# Mutational analysis of a minibinder against an AsnC/Lrp ligand-binding domain protein

The target is an Opitutae protein annotated as containing the ligand-binding domain of an AsnC/Lrp transcription regulator.

Target sequence, possibly a single domain: MSQQRPWYTALSSLVVTLVDDREIATRTTQSIAAHPAISVETAIGNYLPVAIEGADARPIHQWIEALPGVRYVDVVFCSTETTSDQLNPASTPHER

Starting binder, 87 residues in three helices: PSALSEEQRRILRRFLARQGAIAKERADLKGEPGISPREFAKEALSQGIAYLQKLDPDIELFDKNGNPISAEEFVEEQMENYEAYFQ

The two are predicted to dock like this:
């Protein structure tokens, strides 16, 4: 089992845009916060700060996107456990 | 030696997420698009490292080879691994 250097440790930080309905948004936040690999911060407006612990954030991201109280998920920063050998070539809609 | 402790990485992840939410609300309230995701990520990471340095003035930052480097150099190396979306 190879030993990986922590400087490229996955930084998986997201912003979850919740629906406007406060009751649904609260239930959705509680569901997200209950995940053992997830830490949430206090929502700012409809925007919920989410940090994912561990090396494999992809299933968690997909799961969050599928929740009924989630409108959109933005990735603030992510990096893989190893060097980026599988890049997403069209990750932003605009380039300058 | 490790570049960041597990606790420091947790703090950084949470800091980055908070900065993203602040930026999204600010952009939404103004009705303007924000800066590019990559430019935002780099700025947020720079601020996150500065925040860690305030919490732990003795923090040591290392490149992928284990050499001590500045915060600016650390940010540049992390940006080499930046992804705006999980594959």
């Amino acid at each position: 089992m190879s030993q990986q250097r922590p400087w490229y440790t996955a930084l998986s930080s997201l912003v979850v845009t919740l629906v406007d309905d406060r009751e649904i948004a609260t239930r959705t936040t509680q569901s997200i916060a209950a995940h053992p690999a997830i830490s949430v911060e206090t929502a700012i407006g409809n925007y919920l700060p989410v940090a994912i612990e561990g090396a494999d954030a992809r299933p968690i991201h997909q799961w969050i996107e599928a929740l009924p109280g989630v409108r959109y998920v933005d990735v603030v920063f992510c990096s893989t456990e190893t060097t980026s050998d599988q890049l997403n070539p069209a990750s932003t809609p605009h380039e300058r | 030696p490790s570049a960041l402790s597990e606790e420091q990485r947790r703090i950084l992840r949470r800091f980055l997420a908070r900065q993203g939410a602040i930026a999204k609300e600010r952009a939404d309230l103004k009705g303007e698009p924000g800066i590019s995701p990559r430019e935002f990520a780099k700025e947020a990471l720079s601020q996150g490292i500065a925040y860690l340095q305030k919490l732990d003035p003795d923090i040591e930052l290392f490149d992928k080879n284990g050499n001590p480097i500045s915060a600016e150099e650390f940010v540049e190396e992390q940006m080499e691994n930046y992804e705006a979306y999980f594959q």

The site is mainly β-strand. Target Leu11, Val15, Tyr47, Pro49, Val50, Val76 and Phe77 provide nonpolar surface, alongside the charged Glu41, Glu53, Arg58 and Asp74. All structures and outcomes here are computed, and none is measured.

Each variant is compared with the reference, the best design up to that point. Mutations are always in the binder.

## 1. Glu25→Gln and Phe40→Arg

Glu25, in helix 1, lies against target Ile44 and Tyr47, while Phe40, in helix 2, rests on target Val76. With both mutations applied, predicted binding is roughly maintained, and the reference stays.

Gln25 keeps the same partners, as suits a side chain of similar shape. Arg40 finds no lasting partner, and binder Leu16 loses target Phe77. These nonpolar contacts appear dispensable.

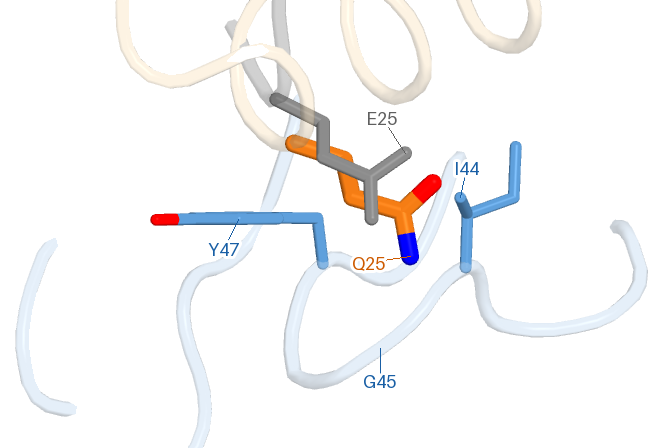
Glu25→Gln near target Ile44, Gly45 and Tyr47, with the old side chain gray, the new one orange and target residues blue. Only one of the repeated predictions is pictured each time, with dashes for its possible hydrogen bonds; the text follows the consensus of the predictions, so the two can differ.

## 2. Tyr82→Phe and Phe86→Met

Both positions are in helix 3. Tyr82 contacts target Phe77, and Phe86 reaches target Ser12, Leu14, Ala57, Arg58, His61, Val75 and Cys78. According to the structural model, the pair increases binding, and this variant becomes the reference.

Phe82 stays on target Phe77, which binder Gln78 now also touches. Met86 retains only target Val75. Removing a hydroxyl may suit the nonpolar contact, and flexible methionine may let the helix end settle more easily, but the two effects cannot be separated.

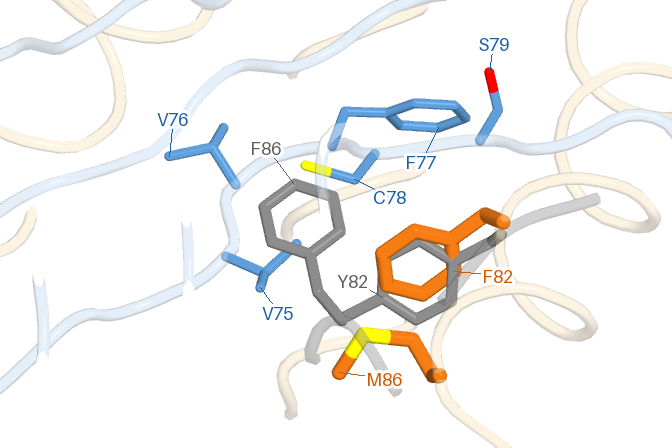
Tyr82→Phe and Phe86→Met near target Val75 to Ser79, with the old binder overlaid on the new pose.

## 3. Ala17→Phe and Ala44→Glu

Ala17, in helix 1, sits against target Pro49 and Val50. Ala44, in helix 2, grazes target Val76. For this variant, binding probably deteriorates sharply, and the reference is kept.

The model cannot place the binder reliably, so new contacts cannot be assigned. A phenyl ring may not fit where a methyl group meets the strand, and a carboxylate may be poorly tolerated beside valine.

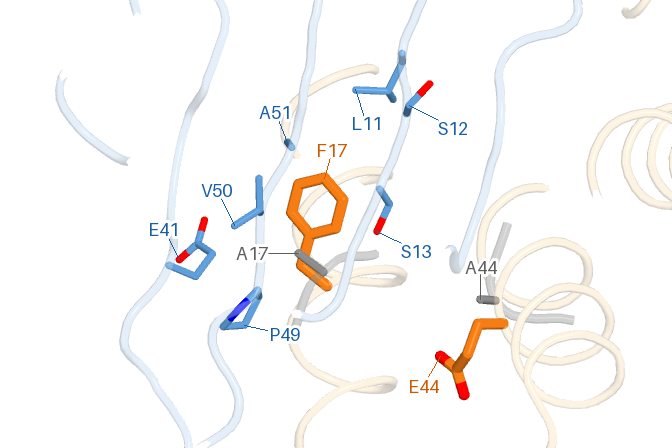
Ala17→Phe and Ala44→Glu, shown with target Leu11 to Ser13, Glu41 and Pro49 to Ala51.

## 4. Arg9→Gln and Ala84→Asp

Arg9, in helix 1, contacts target Thr9, and Ala84, in helix 3, only brushes target Arg58 and Thr80. The predicted consequence is preserved binding, so neither mutation is adopted.

Gln9 still meets target Thr9, suggesting that this contact needs no positive charge. Asp84 gains a backbone hydrogen bond to target Arg58, and binder Tyr85 reaches target Thr80, without evident benefit.

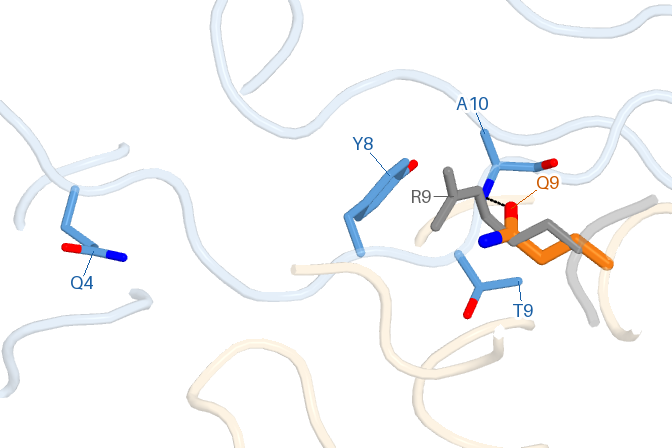
Arg9→Gln beside target Gln4, Tyr8, Thr9 and Ala10.

## 5. Leu12→Glu and Phe40→Glu

Leu12, in helix 1, makes a hydrophobic contact with target Leu11, as Phe40 does with target Val76. The model marks this variant as probably a much worse binder, and it is discarded.

Neither glutamate holds a target contact, and the binder moves. Its Arg13 loses a hydrogen bond to the target Ala10 backbone, Ala17 leaves target Val50, and Ala41 leaves target Phe77, although Phe74, Phe82 and Tyr85 gain contacts. Variant 1 tolerates losing Phe40, which points toward Leu12, but negative charge at position 40 could also contribute.

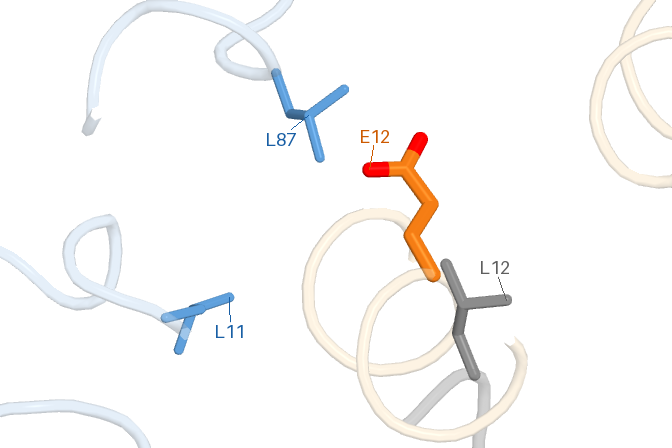
Leu12→Glu near target Leu11 and Leu87.

## 6. Arg14→Lys and Ala21→Leu

In helix 1, Arg14 forms a hydrogen bond with target Ser39 and a salt bridge with target Glu41. Ala21 nestles among target Val15, Ile44, Tyr47 and Pro49. As far as predicted binding goes, the pair is strongly detrimental, and the reference stands.

Lys14 keeps only the salt bridge, and Leu21 loses target Val15. The binder repositions: Leu4 and Leu12 meet target Trp7, but Arg13 loses its hydrogen bonds to target Ala10 and Ser13, and Ala17 leaves target Val50. Leucine may prop the helix away from the sheet, while lysine lacks arginine's broad hydrogen-bonding group.

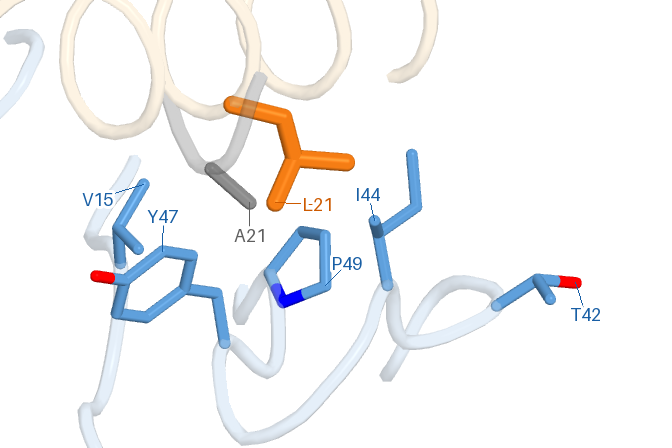
Ala21→Leu among target Val15, Thr42, Ile44, Tyr47 and Pro49.

## 7. Lys30→Glu and Phe40→Arg

Lys30, in helix 1, has no persistent target contact, and Phe40 rests on target Val76. With these mutations applied, predicted binding is enhanced, and both are carried into a new reference.

Neither new side chain engages the target steadily, and binder Leu16 again loses target Phe77, so contacts do not explain the gain. Altered charge distribution or helix stability is possible. Arg40 also occurs in the neutral variant 1, but with a different companion and reference, so Glu30 cannot be credited alone.

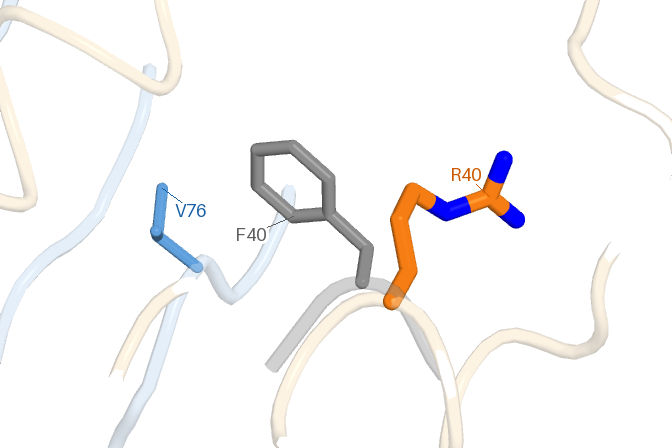
Phe40→Arg beside target Val76.

## 8. Glu25→Gln and Glu39→Ala

Glu25 lies along target Ile44 and Tyr47, whereas Glu39, in helix 2, has no regular target partner. According to the structural model, the pair leaves binding essentially unaffected, and the reference is unchanged.

Gln25 preserves the packing, and Ala39 stays out of contact. Neither negative charge seems necessary.

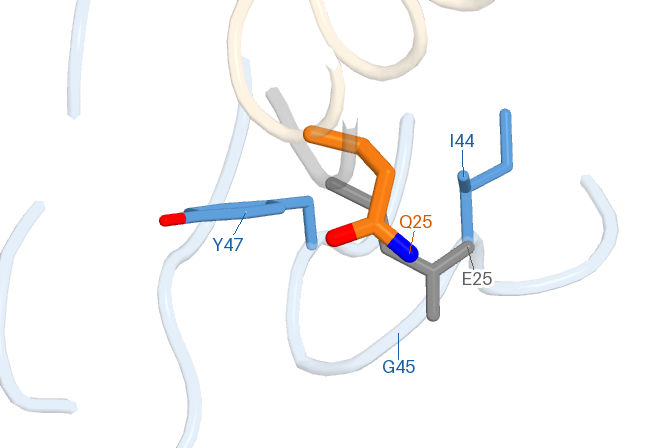
Glu25→Gln alongside target Ile44, Gly45 and Tyr47.

## 9. Lys42→Leu and Asp58→Glu

Neither Lys42, in helix 2, nor Asp58, in a loop, touches the target consistently. For this variant, binding probably deteriorates, and it is set aside.

Both replacements remain off the interface. Binder Arg13 loses target Glu53, while Arg10 forms a salt bridge to it and Leu16 regains target Phe77. These changes offer no clear explanation; the cause may lie within the binder's own fold.

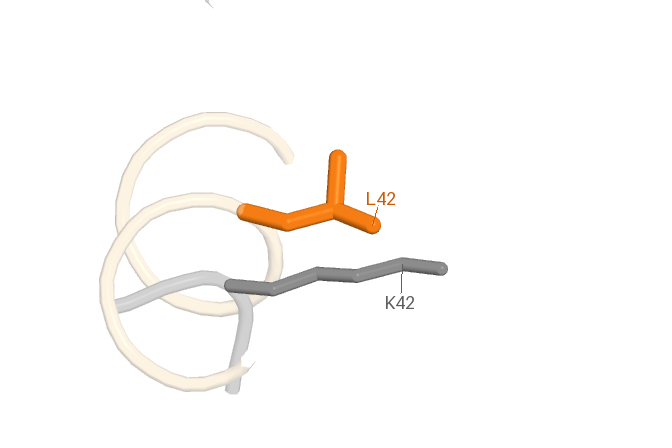
Lys42→Leu, with no target residue near enough to be shown.

## 10. Gln19→Glu and Glu25→Gln

Within helix 1, Gln19 has no stable target partner, and Glu25 contacts target Ile44 and Tyr47. The expected consequence is little change in binding, and the reference remains.

Glu19 stays unengaged, and Gln25 packs as before. Binder Arg13 again loses target Glu53, which suggests that this loss alone does not account for variant 9.

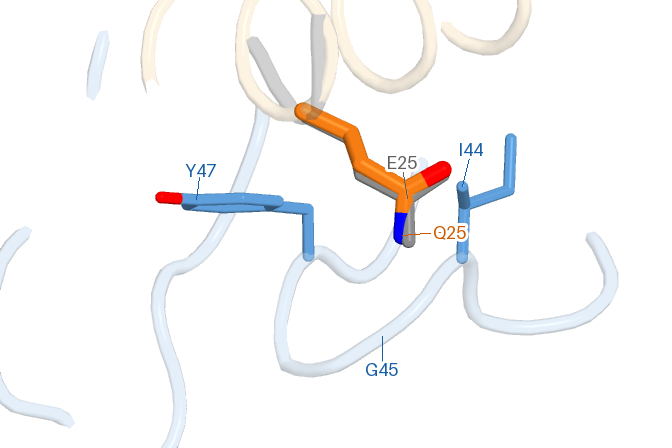
Glu25→Gln with target Ile44, Gly45 and Tyr47.

## 11. Ser2→Ala and Leu16→Ile

Ser2, in the N-terminal loop, skims target Arg5. Leu16, in helix 1, has only marginal contact with target Ser13, Val76 and Phe77. The model indicates a probably worse binder, so neither mutation is kept.

Ala2 makes no lasting contact, while Ile16 packs more closely on leucine's partners. However, binder Ala17 trades target Val50 for Ser13, and binder Asn81 loses target Ser79. Isoleucine branches next to the backbone and may nudge the helix out of its preferred seating.

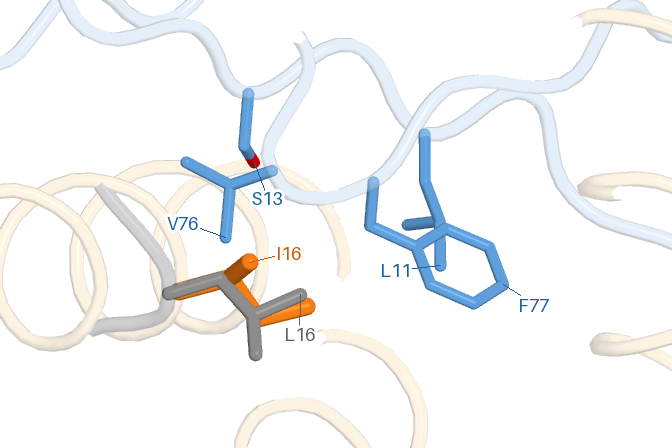
Leu16→Ile near target Leu11, Ser13, Val76 and Phe77.

## 12. Ser2→Ala and Glu25→Gln

Ser2 lightly touches target Arg5, and Glu25 rests on target Ile44 and Tyr47. As far as predicted binding goes, the pair is about neutral, and the reference is retained.

Ala2 is again unengaged, and Gln25 keeps its partners. Since Ser2→Ala is tolerated here, Leu16→Ile is the likelier cause of the decline in variant 11.

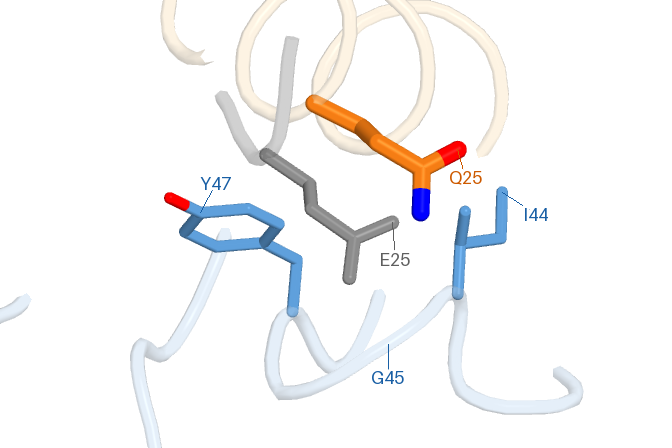
Glu25→Gln next to target Ile44, Gly45 and Tyr47.

## 13. Arg18→Lys and Ala21→Val

Arg18, in helix 1, forms a salt bridge with target Glu41. Ala21 fits among target Val15, Ile44, Tyr47 and Pro49. With both replaced, predicted binding is greatly reduced, and the variant is dropped.

Lys18 loses its hold on the target. Val21 keeps alanine's neighbors, but the binder shifts, separating its Arg14, Ala17 and Ile22 from target Ser39, Val50 and Ile44, respectively. As in variant 6, a larger residue 21 may displace the helix, though both variants also replace an arginine facing target Glu41.

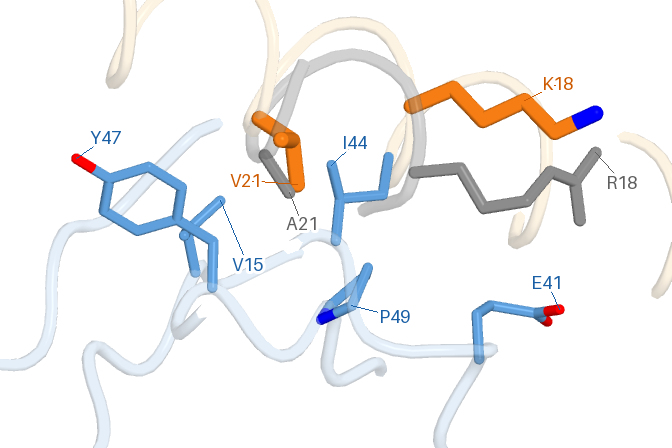
Arg18→Lys and Ala21→Val with target Val15, Glu41, Ile44, Tyr47 and Pro49.

## 14. Ala41→Val and Asp63→Tyr

Binder Ala41, in helix 2, contacts target Phe77, while the loop residue Asp63 has no steady target partner. According to the structural model, the pair decreases binding substantially, and the reference holds.

Val41 still touches target Phe77, and Tyr63 stays unengaged. Binder Tyr85 loses target Ser79 and its backbone hydrogen bond to target Arg58, although binder Arg10, Leu16 and Gln78 gain contacts. Valine may crowd the packing around the target ring, or the loop may depend on aspartate.

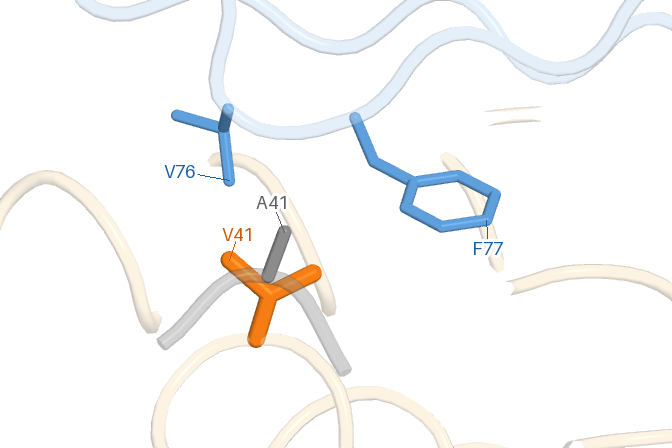
Ala41→Val beside target Val76 and Phe77.

## 15. Leu12→Phe and Lys24→Leu

In helix 1, Leu12 meets target Leu11, and Lys24 lies on target Tyr47 while forming a salt bridge with target Asp74. For this variant, binding probably deteriorates severely, and it is not adopted.

Phe12 turns to target Trp7 and Phe77. Leu24 contacts target Val15, Tyr47 and Asp74 but cannot pair with the charge, a role binder Arg40 takes up in the altered pose. Binder Arg9, Arg13 and Ala17 lose target Thr9, Ala10 and Val50, respectively. The added hydrophobic contacts apparently cannot replace the original fit.

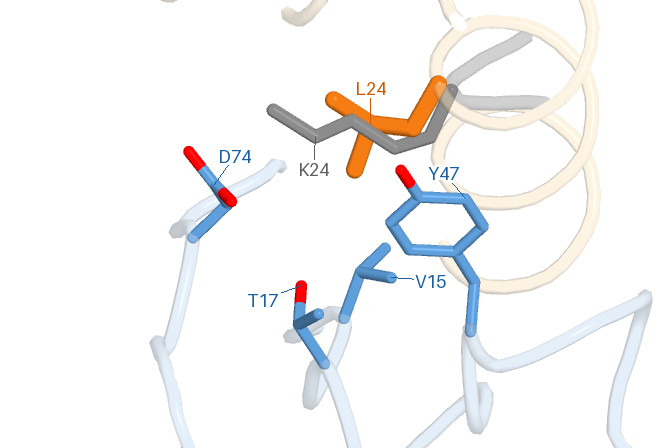
Lys24→Leu near target Val15, Thr17, Tyr47 and Asp74.

## 16. Ala41→Met and Tyr85→Gln

Binder Ala41 touches target Phe77. Tyr85, in helix 3, lies against target Arg58, Cys78 and Ser79, with a hydrogen bond to target His61 and a backbone hydrogen bond to Arg58. The predicted consequence is greatly weakened binding, leaving the reference in place.

Met41 keeps its partner, but Gln85 merely brushes target Tyr8 and Thr80. The binder moves, and its Gln78 and Asn81 lose target Phe77 and Ser79, respectively. Losing the tyrosine probably loosens helix 3, and extra bulk at position 41 may contribute, as in variant 14.

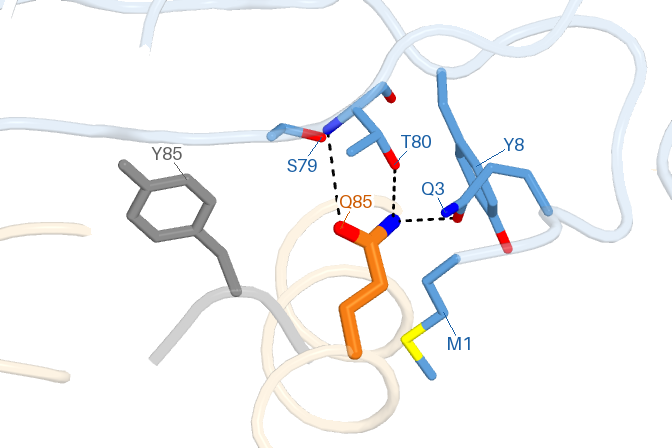
Ala41→Met and Tyr85→Gln are this variant's mutations, of which Tyr85→Gln is shown near target Tyr8, Ser79 and Thr80, with the old binder overlaid on the new pose.

## Final design and interface preferences

The best design is variant 7, which carries Lys30→Glu, Phe40→Arg, Tyr82→Phe and Phe86→Met. It is predicted to bind better than the starting binder, with a confidently modelled interface.

Final sequence: PSALSEEQRRILRRFLARQGAIAKERADLEGEPGISPRERAKEALSQGIAYLQKLDPDIELFDKNGNPISAEEFVEEQMENFEAYMQ

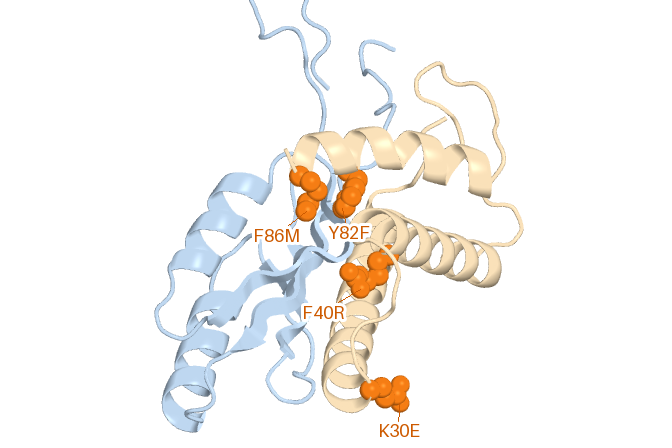
The final complex, with the target pale blue, the binder pale orange and side chains that differ from the start as orange spheres.

Because mutations come in pairs, preferences at individual positions are inferences. The predictions favor a closely seated helix 1, with small alanines at 17 and 21 against the target surface around Pro49. They favor leucine at 12, facing target Leu11, and leucine over isoleucine at 16. Around these, binder Arg13 hydrogen-bonds to the target backbone, Arg14 and Arg18 engage target Glu41, and Lys24 pairs with target Asp74.

At target Phe77, the predictions favor a small Ala41 with nonpolar Leu45, Met79 and Phe82 from the binder. Binder Tyr85 supplies a ring and hydrogen bonding near target Arg58 and His61, and Met86 covers target Val75. Glutamine is tolerated at binder positions 9 and 25, and position 40 need not be aromatic.

The predictions disfavor enlarging binder alanines 17, 21 and 41, putting charge or an aromatic ring at 12, exchanging arginines 14 and 18 for lysine, and removing Lys24 or Tyr85. Above all, they favor keeping the binder's seating on the sheet over adding contacts that displace it.